Student: The target is the molybdopterin synthase catalytic subunit from Metazoa.

Target sequence: MFKTYLNEFMLTLTKEKLDVETALKFVVLPTTGGTSIFVGTTRNNFQNRNVVTLFYEAYEPMAKSEMLKISLEAQKKFNVARICIMHRLGEVPIAESSIIIACSSEHRSNAINAVEFLINELKSKVPIWKKEIYAEGDFTWKENPEVFWKC

Starting minibinder: SKKKKEEERRIKKKYVKLAKDALKAFKEFLKERGVDAEELVKGMERAIELLEYSDTPGKRAENLALRFAKHVAEDMEEILKKQ

A model of the two together, with the target as the first chain:
């Protein structure tokens, strides 16, 4: 289990089940009026195949560093107060959460935009891969597409 | 398109090689200095394997490989500061 805290960031890579309430409690402050949260969960299908479970692996030293860098950039760019990024490693069963991203700010648009930015930056810069395990028993290692549309 | 998919594979192969070269340089650096970082090297080897095995498209593979090489350089700098 890995956790990195700055006063304003909670950045976590963990094999433990993710808890959205923890992210919410961390990011909300008396001065914040807007909170935005993204939760990515395991679906039972992908491209006409039946997914039984997902398995995530990260190159953790680089992943930790890149998560910090993108959080610093998001904070500056969108003037958010707090950021929480939690990504689960190992097995993530159907309907369980693989990722939670929460941002808080004085105004809701900053928080919403920061969450979208962080989703895209995680996909682009953070070395996390997922193994899709199918009903047939085979698997495929995939990039970590936290956004479900193609760019 | 088949042409675009082939170009993505070519880019990926190029940048997987870049990441492998960075790891080779790191291993040589460790040997020259008598530093034991076996777990870090195993992690780097695994990251390159996942980069190569996965369906990571060429653009993302390029980004990850370049950032990986930068992190390898930073690890070398950290080791030098401790010595």
């Amino acid at each position: 289990m890995f956790k990195t805290y700055l006063n304003e960031f909670m950045l976590t890579l963990t094999k433990e089940k993710l808890d959205v309430e923890t992210a919410l409690k961390f990011v909300v402050l008396p001065t914040t009026g807007g909170t935005s949260i993204f939760v990515g969960t395991t679906r039972n299908n992908f491209q006409n195949r039946n997914v039984v479970t997902l398995f995530y692996e990260a190159y953790e030293p680089m992943a930790k560093s890149e998560m910090l860098k993108i959080s610093l950039e998001a904070q500056k760019k969108f003037n958010v107060a707090r950021i929480c990024i939690m990504h689960r490693l190992g097995e993530v069963p159907i309907a369980e959460s693989s990722i939670i991203i929460a941002c808080s700010s004085e105004h809701r648009s900053n928080a919403i935009n920061a969450v979208e930015f962080l989703i895209n930056e995680l996909k682009s810069k953070v070395p996390i891969w997922k193994k899709e395990i199918y009903a047939e028993g085979d698997f495929t290692w995939k990039e970590n597409p936290e956004v479900f549309w193609k760019c | 398109s088949k042409k675009k998919k082939e170009e993505e594979r070519r880019i990926k192969k190029k940048y997987v090689k870049l990441a492998k070269d960075a790891l080779k340089a790191f291993k040589e650096f460790l040997k020259e200095r008598g530093v034991d970082a076996e777990e870090l090297v195993k992690g780097m080897e695994r990251a390159i394997e996942l980069l190569e095995y996965s369906d990571t498209p060429g653009k993302r593979a390029e980004n990850l490989a370049l950032r990986f090489a930068k992190h390898v350089a930073e690890d070398m700098e950290e080791i030098l500061k401790k010595q």

Tutor: All structures and outcomes here are computed predictions, so real binding may differ.

Student: What about isoleucine in place of both Arg67 and Phe68, in the binder's third helix?

Tutor: Arg67 forms a salt bridge with target Glu66 but lies against the similarly charged Lys125, while Phe68 rests on target Tyr59 and Met62. The design ranks far lower than the start. The model cannot place it reliably, so neither mutation can be singled out.

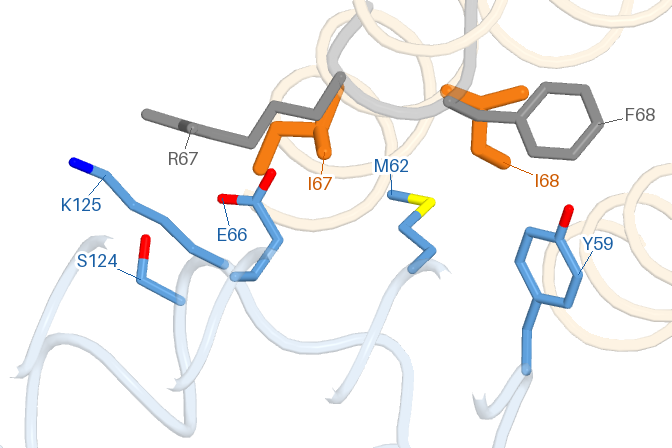
Isoleucine in place of Arg67 and Phe68, with old side chains gray, new ones orange, and target residues, including Tyr59, Met62, Glu66 and Lys125, blue. Here and below, any dashes link polar atoms that lie close in one sampled model; some don't hold up in repeat predictions, and the text doesn't count them.

Student: And just tyrosine in place of Phe68, the ring touching target Tyr59 and Met62?

Tutor: Predicted affinity is much lower. Tyrosine keeps Tyr59 but loses Met62, perhaps because its hydroxyl shifts the ring in this setting.

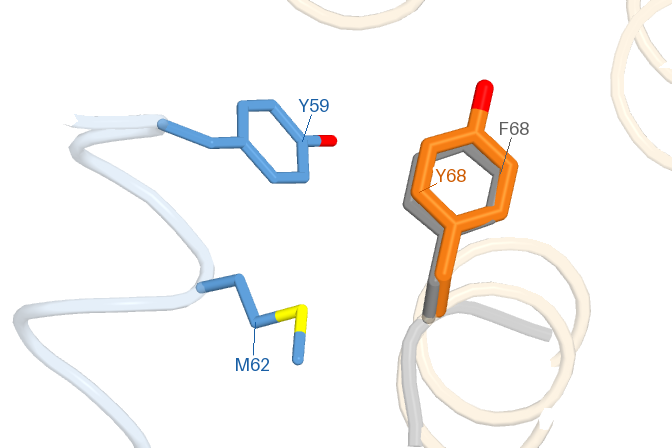
Tyrosine in place of Phe68, beside target Tyr59 and Met62.

Student: What about glycine in place of Arg67, giving up its contacts with target Glu66 and Lys125?

Tutor: That comes out ahead in the prediction and becomes the incumbent, the design later mutations build on. Gly67 only grazes target Met62. Binder Leu64 gains target Trp129, though contacts with target Lys123 and Glu143 are lost. Removing a positive charge beside Lys125 may outweigh losing the salt bridge.

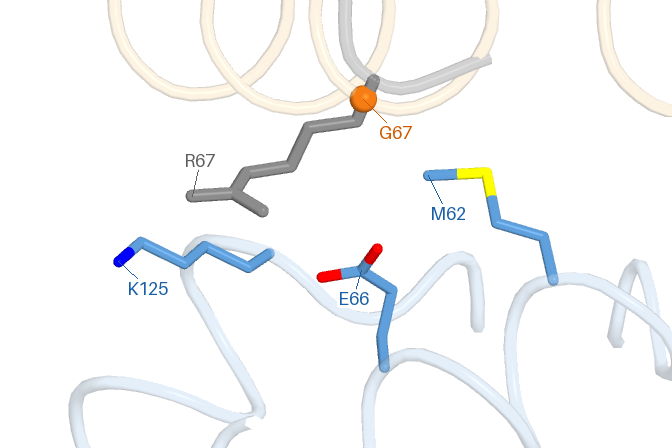
Glycine in place of Arg67, near target Met62, Glu66 and Lys125.

Student: Next, aspartate in place of Lys4, phenylalanine in place of Arg46 and isoleucine in place of Phe68?

Tutor: Lys4, in helix one, has no steady partner; Arg46, in helix two, pairs with target Glu57; Phe68 touches target Tyr59. This falls far behind in the prediction. No dependable pose emerges, though losing the salt bridge or the ring at 68 could matter.

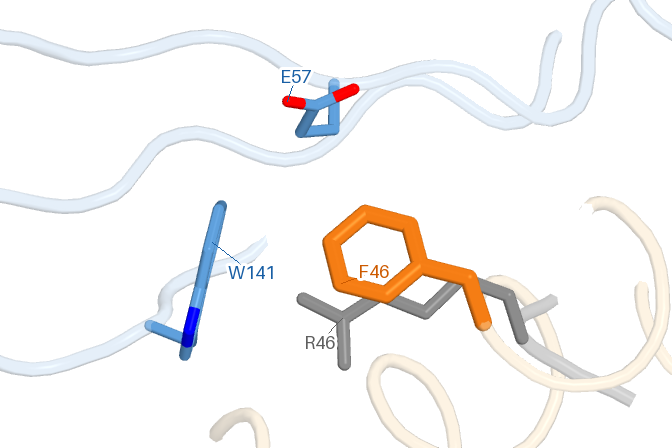
Phenylalanine in place of Arg46, with target Glu57 and Trp141.

Student: How about histidine in place of Leu40, isoleucine in place of Thr56 and phenylalanine in place of Leu64?

Tutor: Leu40 brushes target Tyr59, loop residue Thr56 touches target Glu143, and Leu64 nestles against target Lys125, Val126, Pro127 and Trp129. The combination is expected to hurt. His40 hydrogen-bonds to Tyr59 and Ile56 keeps Glu143, but Phe64 trades Lys125 and Val126 for target Met62. Binder Arg60 loses its hydrogen bond to the backbone of target Ile128, so the bulkier ring may disturb the fit.

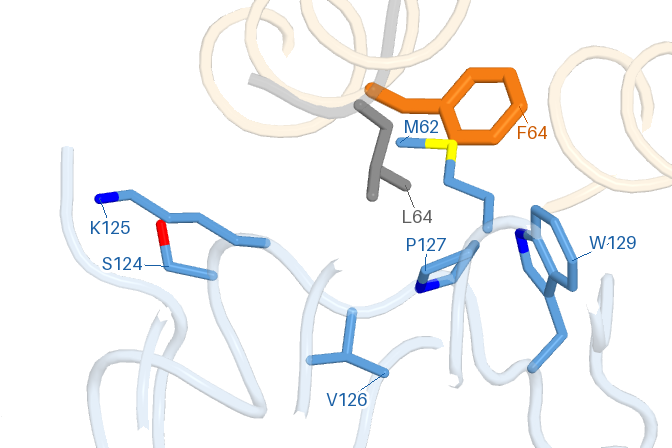
Phenylalanine in place of Leu64, among target Met62, Lys125, Val126, Pro127 and Trp129.

Student: And serine in place of both Glu8 and Gly43?

Tutor: Glu8 has no lasting target contact, and Gly43, in helix two, skims target Tyr59. This design ranks higher, and both serines are carried forward. Ser43 settles against Tyr59, while Ser8 stays unengaged. Filling a small gap beside the ring is a plausible reason, although neither mutation is tested alone.

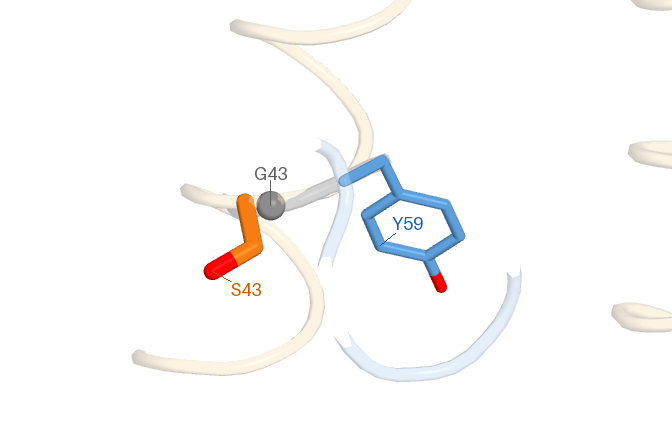
Serine in place of Gly43, beside target Tyr59.

Student: What of tryptophan in place of Phe68 and serine in place of Asp75?

Tutor: Both old residues meet target Tyr59, Asp75 only faintly. Predicted affinity is about the same, so the incumbent stays. Trp68 spans target Tyr59 and Met62, and Ser75 disengages. Binder His71 exchanges target Glu66 for Tyr59 and Pro61, while binder Leu64 loses target Trp129. Gains and losses may cancel.

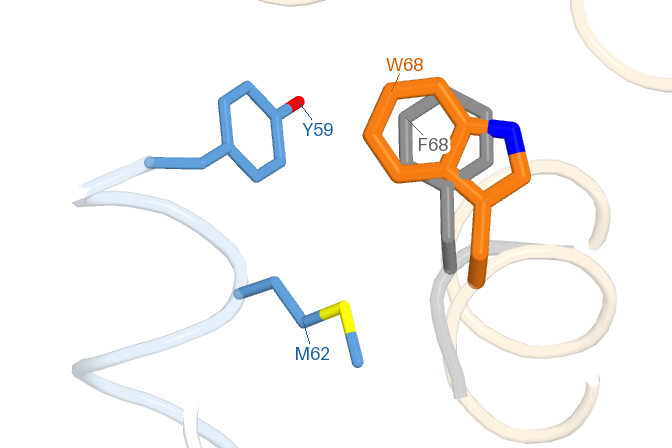
Tryptophan in place of Phe68 near target Tyr59 and Met62, with the old binder overlaid on the new pose.

Student: Suppose we have leucine in place of both Ala37 and Asp75, and glutamate in place of Lys70?

Tutor: Loop residue Ala37 has no steady partner, Asp75 grazes target Tyr59, and Lys70, in helix three, sits near target Lys69. By the model, this is more likely to bind, and it becomes the incumbent. Glu70 forms a salt bridge with Lys69, while the leucines add no contacts. Binder Phe68 regains target Met62, and binder His71 moves its hydrogen bond from target Glu66 to Tyr59. Turning repulsion into attraction probably contributes, but the mutations come together.

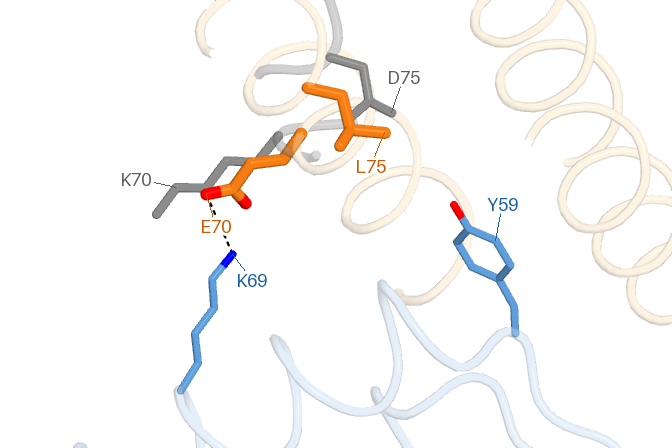
Glutamate in place of Lys70 and leucine in place of Asp75, with target Tyr59 and Lys69.

Student: What about glutamate in place of Lys5, glutamine in place of Leu64 and tryptophan in place of Phe68?

Tutor: Lys5 is unengaged, Leu64 fills the target patch around Pro127, and Phe68 covers target Tyr59 and Met62. The design ranks far lower. Glu5 stays free and Trp68 keeps both partners, but Gln64 only skims its neighbours. A polar amide probably suits that largely nonpolar patch poorly.

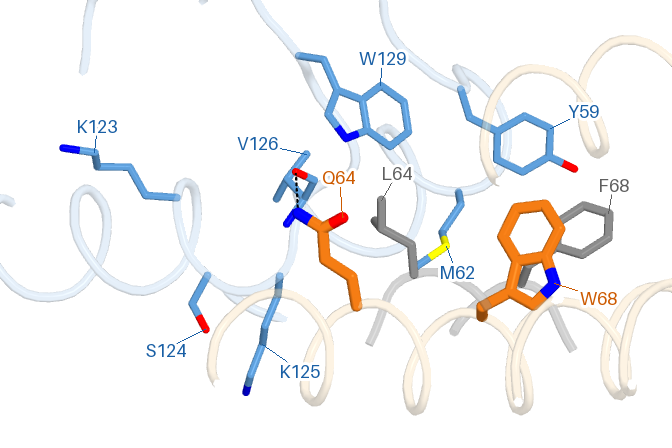
Glutamine in place of Leu64 and tryptophan in place of Phe68, near target Tyr59, Met62, Val126 and Trp129.

Student: And glutamate in place of Lys4, Lys5 and Lys14?

Tutor: These helix-one lysines make no consistent target contact. The prediction hardly moves, and the incumbent stands. The glutamates find no partners either, which may explain it.

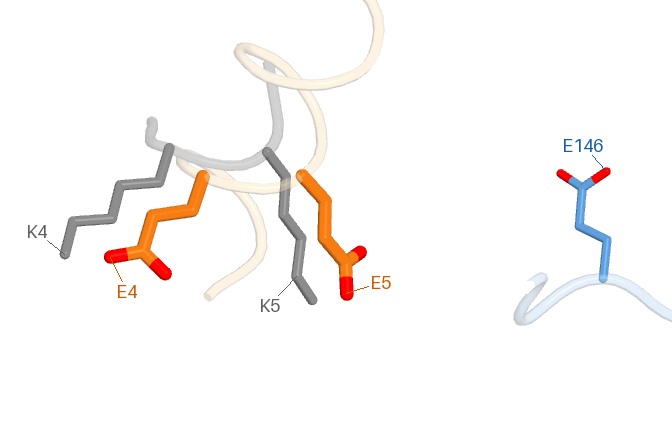
Glutamate in place of Lys4 and Lys5, with target Glu146.

Student: What about only glutamate in place of the unengaged Lys5?

Tutor: It ranks about level and is not kept. Glu5 also stays out of the interface, so charge here seems unimportant.

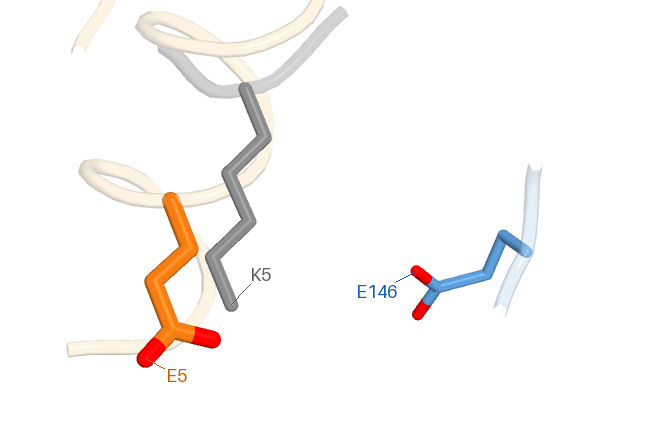
Glutamate in place of Lys5, with target Glu146.

Student: Then glutamate in place of both Lys5 and Ser43, with leucine in place of Gly67?

Tutor: Lys5 is free, Ser43 lies against target Tyr59, and Gly67 brushes target Met62. Predicted affinity is essentially unchanged, leaving the incumbent in place. Glu43 keeps Tyr59, and Leu67 reaches target Glu66 and Lys125, perhaps offset by binder Leu64 losing target Trp129.

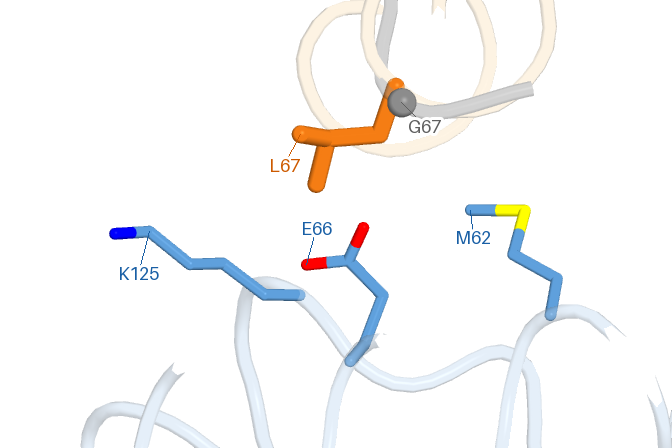
Leucine in place of Gly67, near target Met62, Glu66 and Lys125.

Student: How about asparagine in place of Lys5, aspartate in place of Leu51 and methionine in place of Asp55?

Tutor: Lys5 and loop residue Asp55 lack steady partners here, and Leu51, in helix two, lightly touches target Trp129. This is expected to hurt greatly. The model finds no reliable arrangement, so contacts cannot explain the drop.

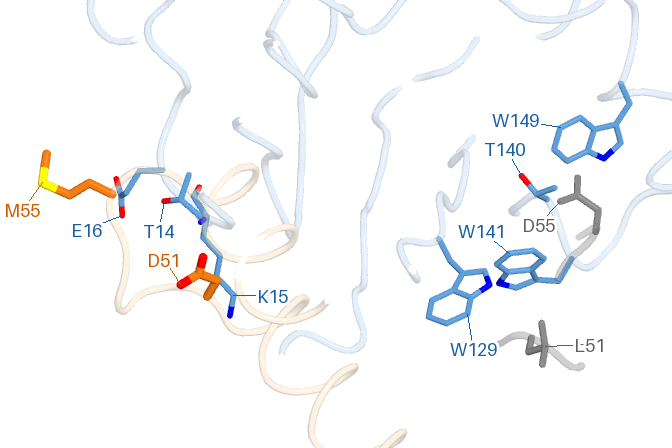
Aspartate in place of Leu51 and methionine in place of Asp55, overlaid on the incumbent's pose near target Trp129 and Trp141.

Student: And lysine in place of Arg46, with leucine in place of Phe68?

Tutor: Arg46 pairs with target Glu57, and Phe68 spans target Tyr59 and Met62. The design comes out far behind in the prediction. Lys46 preserves the salt bridge, but Leu68 holds only Met62. Losing the aromatic ring is a likely cause, though the lysine could contribute.

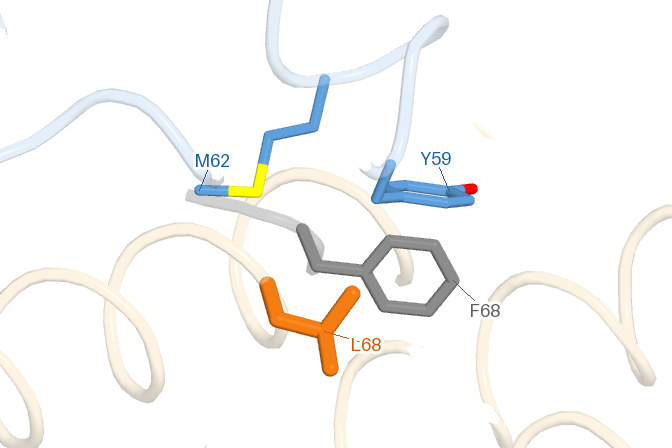
Leucine in place of Phe68, beside target Tyr59 and Met62.

Student: What of alanine in place of Lys3 and lysine in place of Glu38?

Tutor: Neither old residue, in helices one and two respectively, engages the target. By the model, binding is about as likely, so neither mutation is kept. Both positions remain outside the interface, and contacts gained elsewhere with target Trp141 and Glu143 bring no evident benefit.

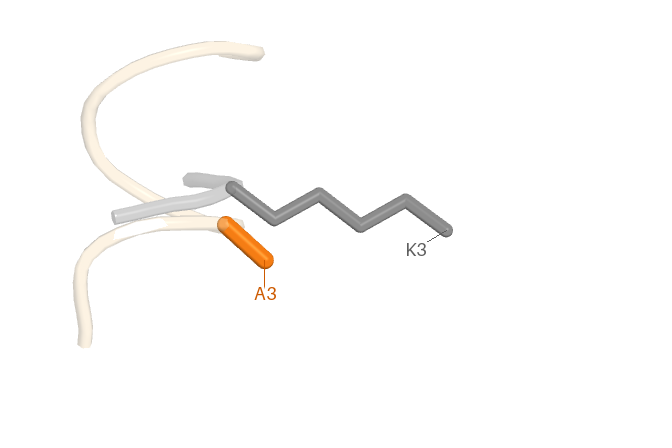
Alanine in place of Lys3, with no target residue near enough to draw.

Student: Next, tyrosine in place of Phe68 and aspartate in place of Glu74?

Tutor: Phe68 touches target Tyr59 and Met62, and Glu74 forms a salt bridge with target Lys69. The design roughly ties with the incumbent, which stays. Tyr68 keeps only Met62, and Asp74 loses the bridge. The contacts do not explain why tyrosine is tolerated here yet costly in the starting design.

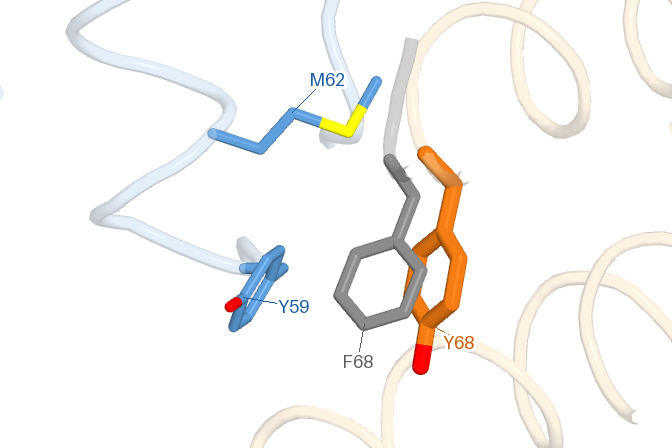
Tyrosine in place of Phe68, with target Tyr59 and Met62.

Student: And glutamate in place of Asp21, glycine in place of Ala65 and alanine in place of Lys81?

Tutor: None of these helical residues has a steady target partner. The ranking is much the same, and the incumbent holds. The replacements stay unengaged, and new contacts elsewhere with target Trp141 and Lys125 apparently add little.

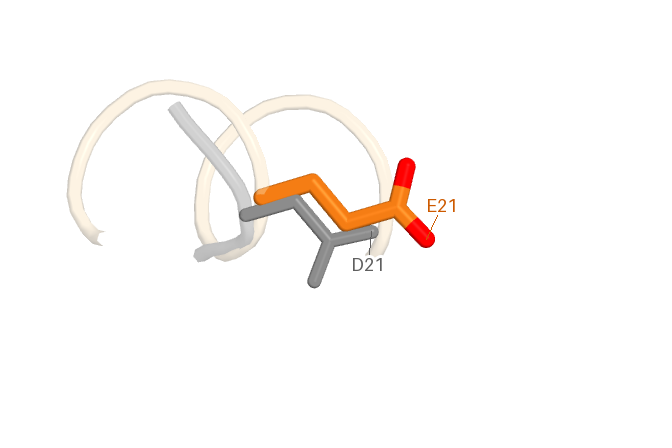
Glutamate in place of Asp21, with no target residue near enough to draw.

Student: Which design is best overall?

Tutor: The incumbent carrying Ser8, Leu37, Ser43, Gly67, Glu70 and Leu75. It ranks far higher than the start, with a confidently predicted interface.

Its sequence: SKKKKEESRRIKKKYVKLAKDALKAFKEFLKERGVDLEELVKSMERAIELLEYSDTPGKRAENLALGFAEHVAELMEEILKKQ

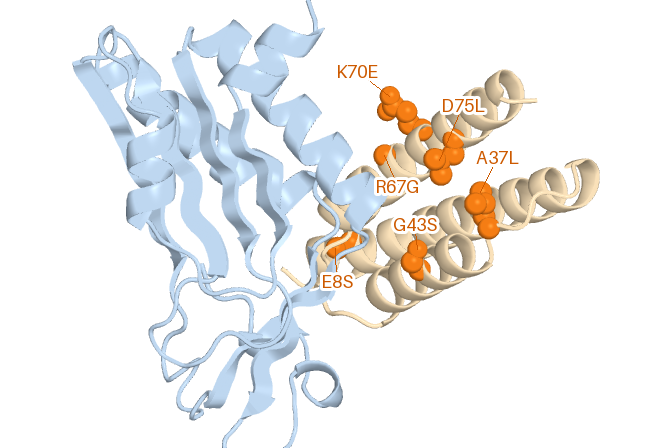
The whole final complex, with the target pale blue, the binder pale orange and side chains that differ from the start as orange spheres.

Student: So what does this target want from a binder?

Tutor: The predictions favor a mostly nonpolar face on helices two and three. Binder Leu64 fits against target Val126, Pro127 and Trp129, with binder Ala47 and Leu50 also covering that tryptophan. Binder Phe68 and His71 meet target Tyr59 and Met62, while binder Leu40, Ser43 and Met44 surround the tyrosine.

Around this core, they favor complementary charges: binder Arg46 for target Glu57, and binder Glu70 and Glu74 for target Lys69, though the Glu74 bridge seems dispensable. Binder Arg60 hydrogen-bonds to the target backbone, and binder Asn63 to target Ser124.

They argue against arginine at binder position 67 and, from combined mutations only, against lysine at 70, polar or aromatic replacements at 64, and aliphatic ones at 68. Phenylalanine is the most dependable choice at 68, with other rings tolerated only in some designs.